The starting design is a 92-residue minibinder that lays two helices against its target, a DNA-binding MarR family transcriptional regulator from Alphaproteobacteria.

Target: MYRFSNSLPYLLARLGVRMGDLFVRVIRHEKLTLPMYRVLAALSEQGHPLRLGEIAELTSADVSTLSRIVAEMSRAGLLTRDRPENDQRSLQVALTPDGAELAARLMPIAQYYEEVATGAMSAKEAAELKRVLVELYKNLDRLEHEVEAGLIEVPAAKAPKAMREPEVDAKSDAKGSAGRRRKIPRK

Starting binder: SRERFVMLILRYHAKAMIKAFRAAAEQNSEHPADLGLAQASAALRELERSGLGDDPDVREFARYIARAKADPTNRELQREIVRRLRRILRKR

Computed backbone of the complex, before any changes:
């Protein structure tokens, strides 16, 4: 039986929020927010300059928000921003030596947080947990496809009138994500 | 414990240095080497904060870091940094 308080979104969100809150207590001494830390970690892990879009993918961040964060971090001396001569349309972001050293000081603390959280697990069990989480994330591609295809519908709020929506073979372009409207307000 | 936390930090740095210095050698690139040196500097700072700054092996580690920063394409210095940190870890 499905229970909200034992659901994957509930369990994962609570874990993520709690670990994040605990990590903020450490990184705010360095005047960092979690999104800023994620930028440092992504650049440190990849080991080379990245475009904003690549950082956004790695951190699951909105690109416009990320642009503001990167600008602030650059002013703080943690990053450089450069627009390559032969690629004027994209900004490249790289760690400065100070940024690289800050990431190096913080990332092992994040590892320690994981060690404590998985404390009763063997290293093998902890690795399997992460593999399963990656698989769950990948499975969302299928769910996303089903949602975009309109296969997931909420049952009608009123008693059925024996008729469904009479959408026979109309060219239904009006309700796509790009043209999405709020549900019709009723009263 | 504090000692267990410090050892986890140092083992992280050792792994991160190996990865970064390998990438630097494979790509013939200075940026991954700079990341490796950042890891080494952070490890040295942790050793010093732990009261081990006067340990002869830690002093050697510090000297190799300084030499590698002055000669960033010297792969032998990079390998020596890794060996020195591993030696420190084996004593613990």
């Amino acid at each position: 039986m499905y229970r909200f308080s034992n659901s994957l979104p509930y369990l994962l969100a609570r874990l993520g929020v709690r670990m994040g809150d605990l990590f903020v207590r450490v990184i705010r001494h360095e005047k960092l927010t979690l999104p800023m830390y994620r930028v440092l970690a992504a650049l440190s892990e990849q080991g080379h300059p990245l475009r904003l879009g690549e950082i956004a993918e790695l951190t699951s961040a909105d690109v416009s928000t990320l642009s503001r964060i990167v600008a602030e971090m650059s002013r703080a001396g943690l990053l450089t921003r450069d627009r390559p001569e032969n690629d004027q349309r994209s900004l490249q972001v790289a760690l400065t030596p100070d940024g690289a050293e800050l990431a190096a000081r913080l990332m092992p603390i994040a590892q320690y947080y994981e060690e404590v959280a998985t404390g009763a697990m063997s290293a093998k069990e902890a690795a399997e947990l992460k593999r399963v989480l990656v698989e769950l994330y990948k499975n969302l591609d299928r769910l996303e496809h089903e949602v975009e295809a309109g296969l997931i519908e909420v049952p009608a709020a009123k008693a059925p009138k024996a008729m469904r929506e009479p959408e026979v073979d109309a060219k239904s372009d009006a309700k796509g994500s790009a043209g999405r409207r709020r549900k019709i307000p009723r009263k | 414990s504090r000692e267990r936390f410090v050892m986890l930090i140092l083992r992280y740095h050792a792994k991160a240095m190996i990865k970064a210095f390998r990438a630097a050698a494979e790509q013939n690139s200075e940026h991954p080497a700079d990341l490796g040196l950042a890891q080494a500097s952070a490890a040295l700072r942790e050793l010093e904060r732990s009261g081990l700054g006067d340990d002869p092996d830690v002093r050697e580690f510090a000297r190799y870091i300084a030499r590698a920063k002055a000669d960033p394409t010297n792969r032998e210095l990079q390998r020596e940094i890794v060996r020195r940190l591993r030696r420190i870890l084996r004593k613990r």

Binder helix 1 sets F5, L8, I9, Y12 and H13 along a target helix, from A104 to E115. Helix 2 brings A38, Q39, A42 and R45 to the stretch from A100 to R105, while H31 and L35 reach the target loop at G47 and H48. All structures and binding effects here are computed, not measured.

## Position 38

Does A38G compromise predicted binding relative to the starting design? Yes, severely. Binder A38, in helix 2, rests against target A100 and E101, and the mutant cannot be placed reliably. Glycine removes the methyl group and makes a helix more flexible, either of which could explain the loss.

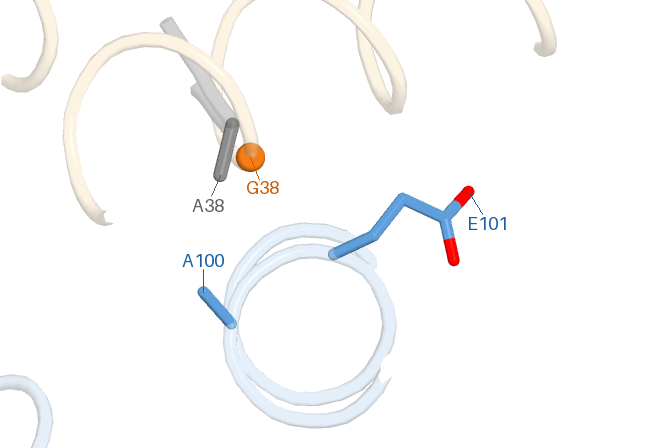
A38G beside target A100 and E101, with the old side chain gray, the new one orange and target residues blue. Dashes in these pictures mark polar contacts in a single prediction; the text goes by what most predictions agree on, which may be fewer bonds.

## Position 12

Does Y12V reduce predicted binding? Yes, sharply. From helix 1, Y12 spans target M107, P108 and Q111; with valine, no dependable binding position emerges. A short, branched side chain probably cannot cover what the ring covers.

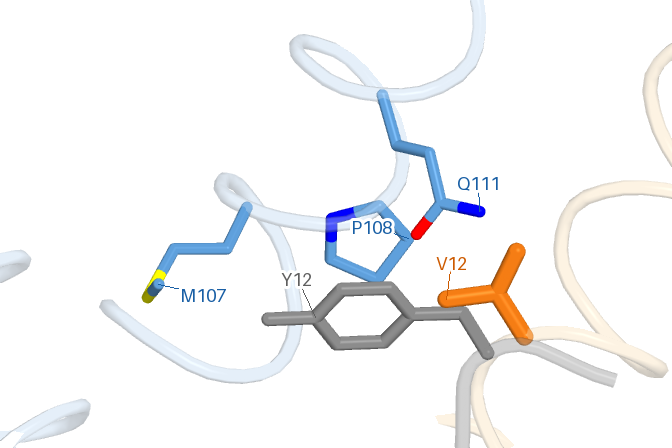
Y12V with target M107, P108 and Q111.

## Position 5

Is there any binding benefit from F5L? Yes, a predicted benefit. In helix 1, F5 touches target I109 and Y112, whereas leucine touches only Y112. Binder H13 gains target P108 and S41 gains E101, while L8 loses Q111 and E115, and A38 loses E101. The smaller side chain may let the helices settle differently. This mutant becomes the parent, the design that receives the next edit.

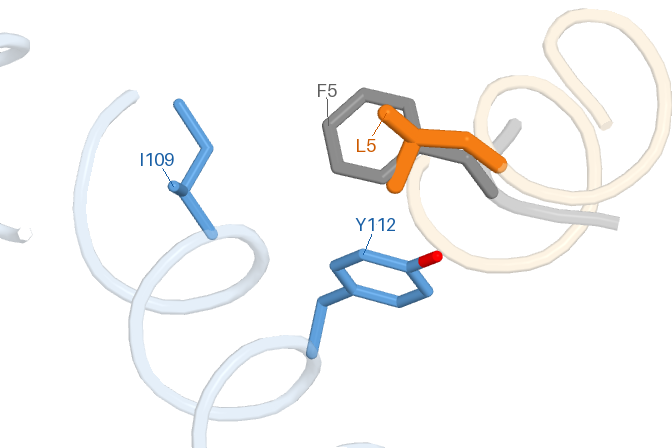
F5L with target I109 and Y112.

## Position 45

Is R45K expected to increase affinity? No, little change is expected. Like arginine, lysine at this helix 2 position forms a salt bridge with target E101 and sits near the positive R105. It also leans against E101, but the preserved charge seems to matter more. The parent stays.

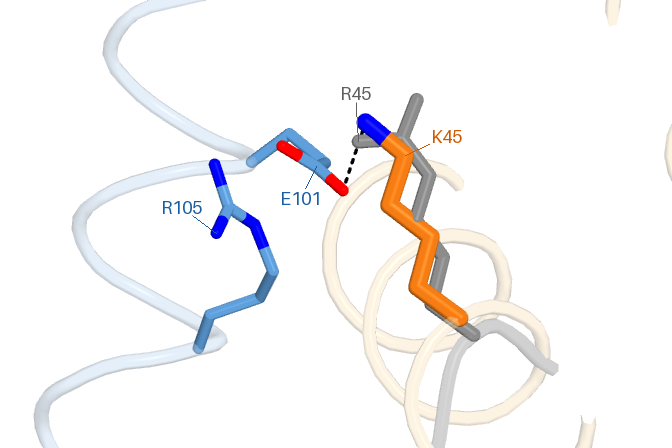
R45K with target E101 and R105.

## Positions 38 and 45

Would a mutant with both A38G and R45K bind better or worse than the parent? Far worse, by prediction. The parent's A38 meets target A100 and its R45 pairs with E101, but the mutant has no reliable placement. Since R45K alone is neutral, suspicion falls on the glycine.

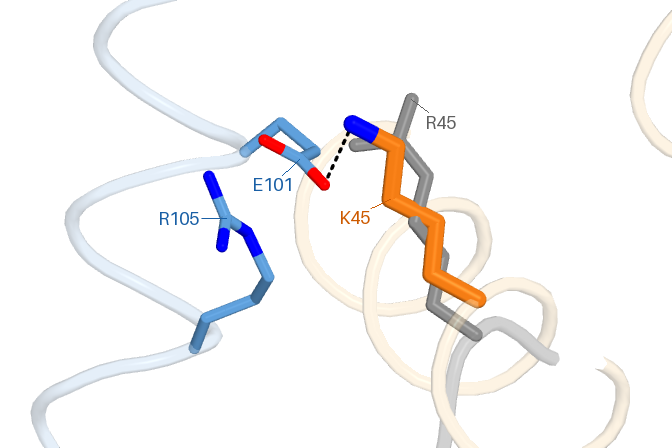
R45K with target E101 and R105.

## Positions 5 and 45

Do L5I and R45E together hurt or help? They hurt predicted binding badly, leaving no trustworthy model of the complex. Isoleucine branches close to the backbone and may fit target Y112 less well than leucine. Glutamate would replace the salt bridge to target E101 with repulsion. Neither edit is isolated.

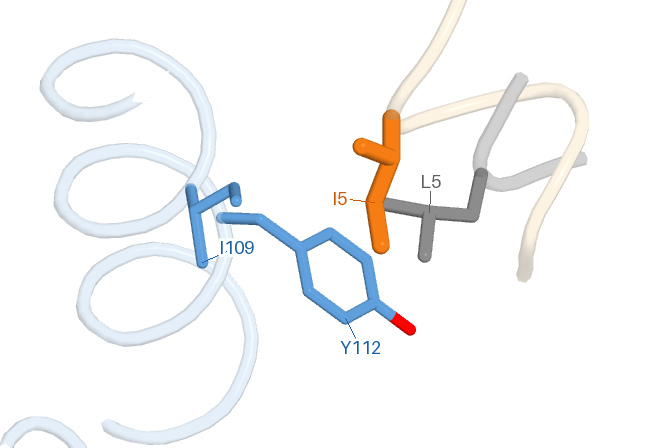
L5I with target I109 and Y112.

## Position 38 with L5 in place

Does A38G alone compromise binding relative to this parent? Yes, the predicted loss is large. Here A38 touches only target A100, yet without its methyl group the binder again finds no convincing position. Glycine is enough to account for its double mutant with R45K.

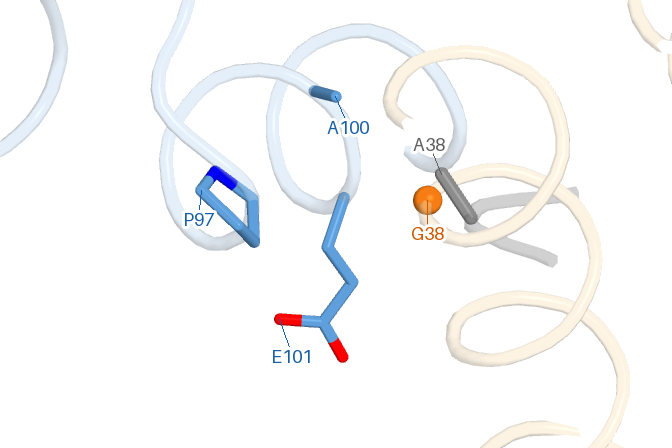
A38G with target P97, A100 and E101.

## Position 32

Does P32W reduce predicted binding? Yes, greatly. Neither proline nor tryptophan holds a steady target contact from this spot early in helix 2, but the binder shifts. Its S1 backbone gains a hydrogen bond to target Y112, and R4 meets Y112 and pairs with E115. Meanwhile H13, L35 and A38 lose target P108, G47 and A100, respectively, which appears to be a poor trade.

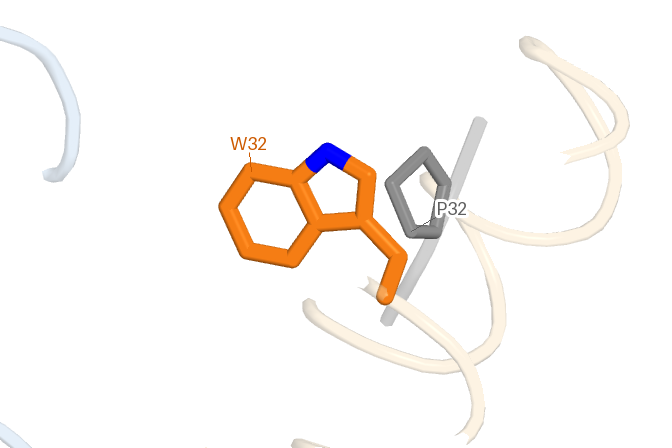
P32W, with no target residue near enough to draw.

## Position 35

Does L35Y bring any benefit? None; it is predicted to be a major liability. L35, in helix 2, lies against target G47, and the mutant cannot be docked with confidence. Glycine has no side chain, so leucine sits near the target's backbone, where a rigid ring may lack room.

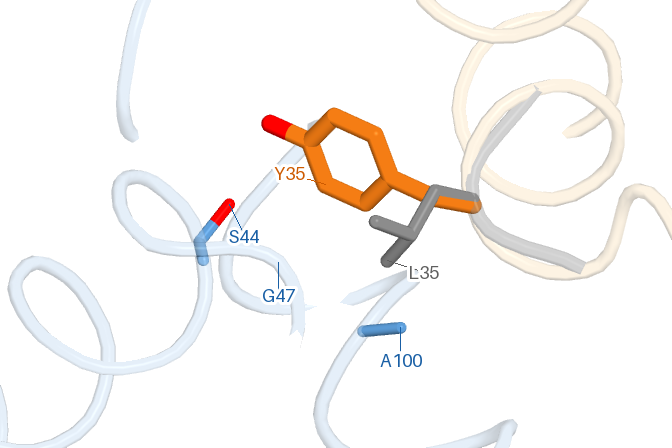
L35Y laid onto the earlier design's pose, with target S44, G47 and A100.

## Positions 5 and 8

Are L5F and L8D together expected to increase affinity? No, a decrease is expected. Phenylalanine keeps the contact with target Y112, but aspartate gives up L8's hold on that ring and puts a negative charge near target E115. That looks unfavorable, though the return to F5 also undoes an earlier gain, so aspartate's share is unknown.

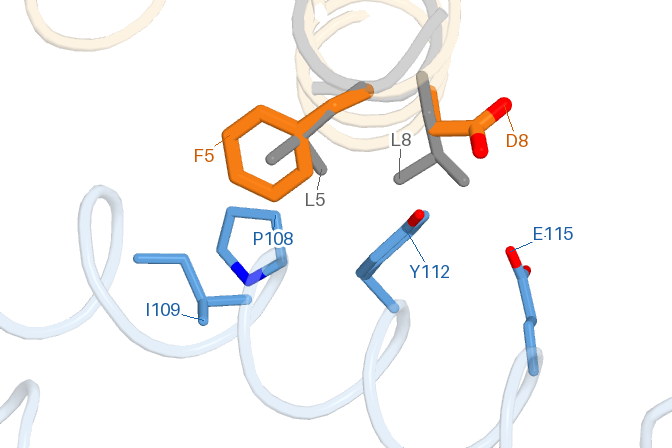
L8D and L5F with target P108, I109, Y112 and E115.

## Position 42

Would the A42N mutant bind better or worse than the parent? Much worse, the prediction says. A42 fits helix 2 against target A104 and R105, and with asparagine the binding position becomes uncertain. A larger, polar group probably crowds the place where the helices meet.

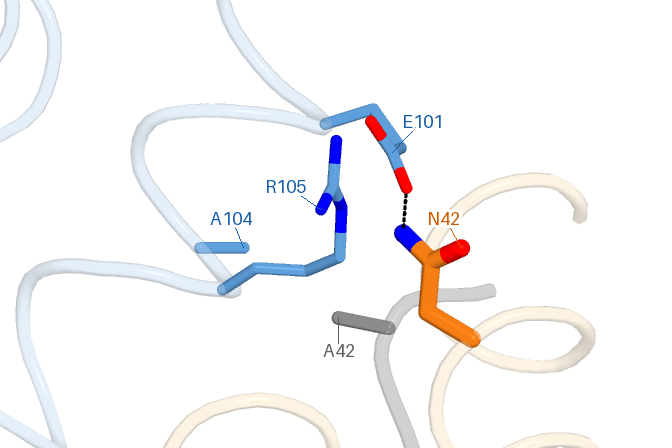
A42N with target E101, A104 and R105.

## The ring at position 12

Does Y12F hurt or help? It hurts predicted binding. Phenylalanine keeps target M107 and P108 and adds A104, but loses Q111, while binder H13 loses P108. The decline is milder than with valine, suggesting that the ring does much of the work and the hydroxyl helps position it.

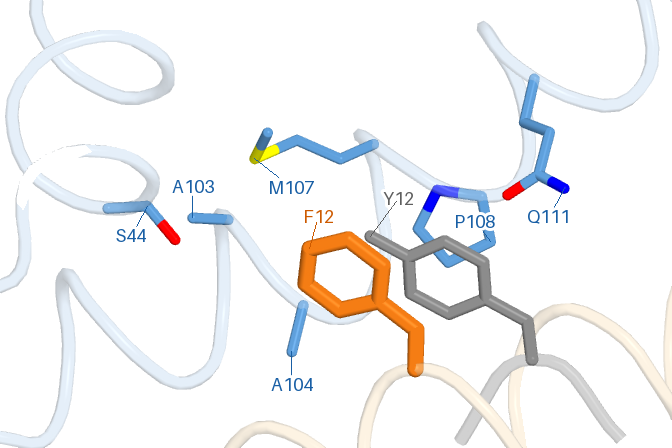
Y12F with target S44, A103, A104, M107, P108 and Q111.

## Positions 9 and 28

Do I9M and N28D together compromise predicted binding? Yes, heavily. In the parent, I9 in helix 1 contacts target P108, and N28 lies in a loop with no lasting target contact. The mutant yields no reliable complex, so the contacts cannot separate the more flexible methionine from the new negative charge.

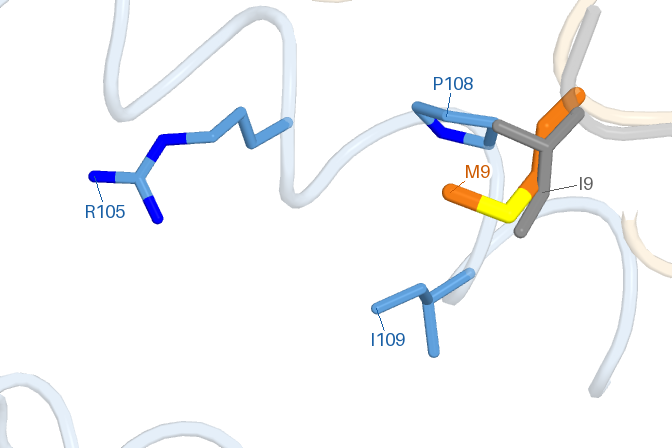
I9M with target R105, P108 and I109.

## Positions 34 and 45

Do D34T and R45K together reduce predicted binding? No, they increase it. D34, in helix 2, has no steady partner, whereas threonine reaches target P97, a nonpolar ring likely to suit its methyl group. K45 keeps the salt bridge to target E101. Binder A38 regains E101, and Y12 loses Q111. Since R45K alone is neutral, D34T is the likelier cause, though it is not tested singly. Both edits pass into the new parent.

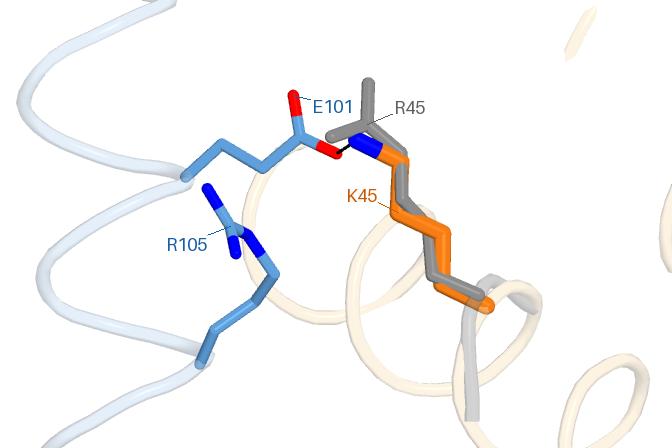
R45K with target E101 and R105.

## The side chain at position 5

Is there any benefit from L5M? No benefit and no harm are predicted. Methionine meets target Y112 just as leucine does, so a nonpolar chain of similar size seems to serve equally well. The parent keeps L5.

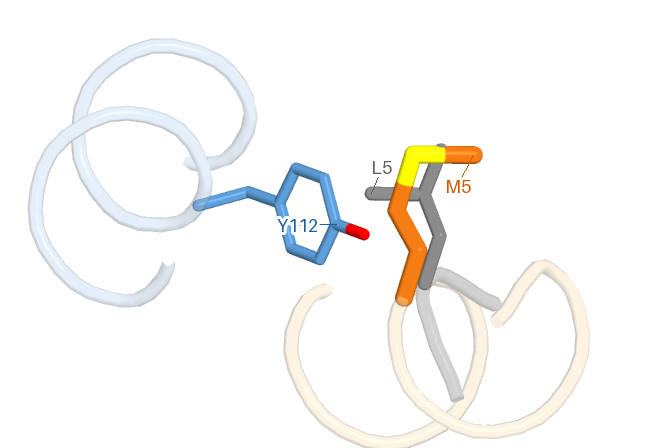
L5M with target Y112.

## Position 32 with T34 and K45 in place

Is P32W expected to increase this parent's affinity? Yes, an increase is expected. Where proline has no steady contact, tryptophan now lies against target Q46 and G47. Binder H31 gains target H48, and L35 moves from G47 to S44. The same edit fares very poorly before D34T and R45K, so that pair presumably lets the broad ring reach the loop. This mutant becomes the parent.

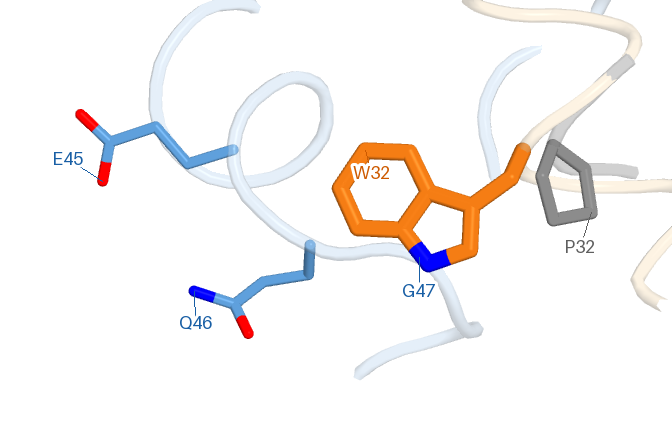
P32W with target E45, Q46 and G47.

## Position 9

Would I9M on its own bind better or worse than the parent? Worse; predicted binding drops. Methionine keeps isoleucine's contact with target P108 and adds I109, so the contacts do not explain the result. Its greater flexibility may cost more than the extra reach earns.

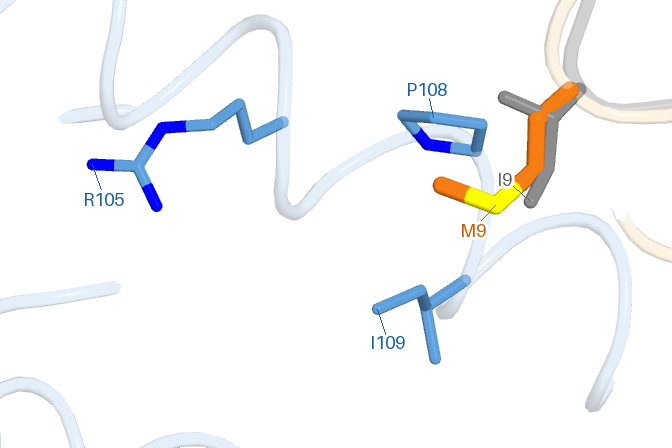
I9M with target R105, P108 and I109.

## Positions 35 and 42

Do L35M and A42L together hurt or help? They hurt predicted binding greatly. The parent's L35 touches target S44 and its A42 meets A104 and R105, but the mutant has no credible placement. Crowding at 42 would fit the asparagine result, although L35M may also contribute.

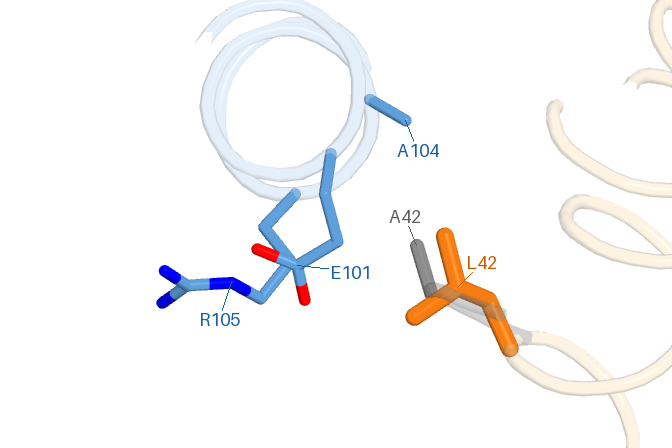
A42L with target E101, A104 and R105.

## The resulting design

The best design carries F5L, P32W, D34T and R45K. It is predicted to bind far better than the start, with a confidently modelled interface.

Final binder: SRERLVMLILRYHAKAMIKAFRAAAEQNSEHWATLGLAQASAALKELERSGLGDDPDVREFARYIARAKADPTNRELQREIVRRLRRILRKR

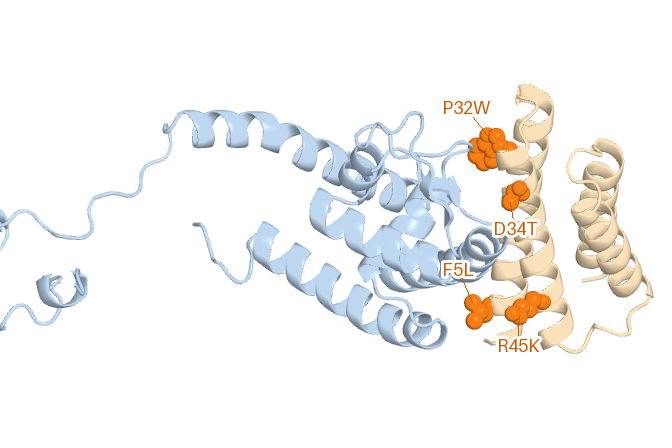
The whole final complex, with the target pale blue, the binder pale orange and side chains that differ from the start as orange spheres.

What does this target want from a binder? Along helix 1, the predictions favor leucine or methionine at 5 and leucine at 8 against target Y112, isoleucine at 9 against P108, and tyrosine at 12 across M107 and P108.

Along helix 2, they favor alanine at 38 and 42, close to target A100, E101, A104 and R105, and threonine at 34 against P97. Leucine at 35 and tryptophan at 32 cover the target from S44 to G47, but tryptophan helps only with T34 and K45 present. Arginine and lysine do about equally well at 45, although the final model keeps K45 near target R105 without a steady salt bridge to E101.

The predictions argue against glycine at 38, larger side chains at 42, tyrosine at 35, methionine at 9, and valine or phenylalanine at 12. Acidic residues at 8 and 45, near target E115 and E101, also look risky, though each is tested only alongside another edit.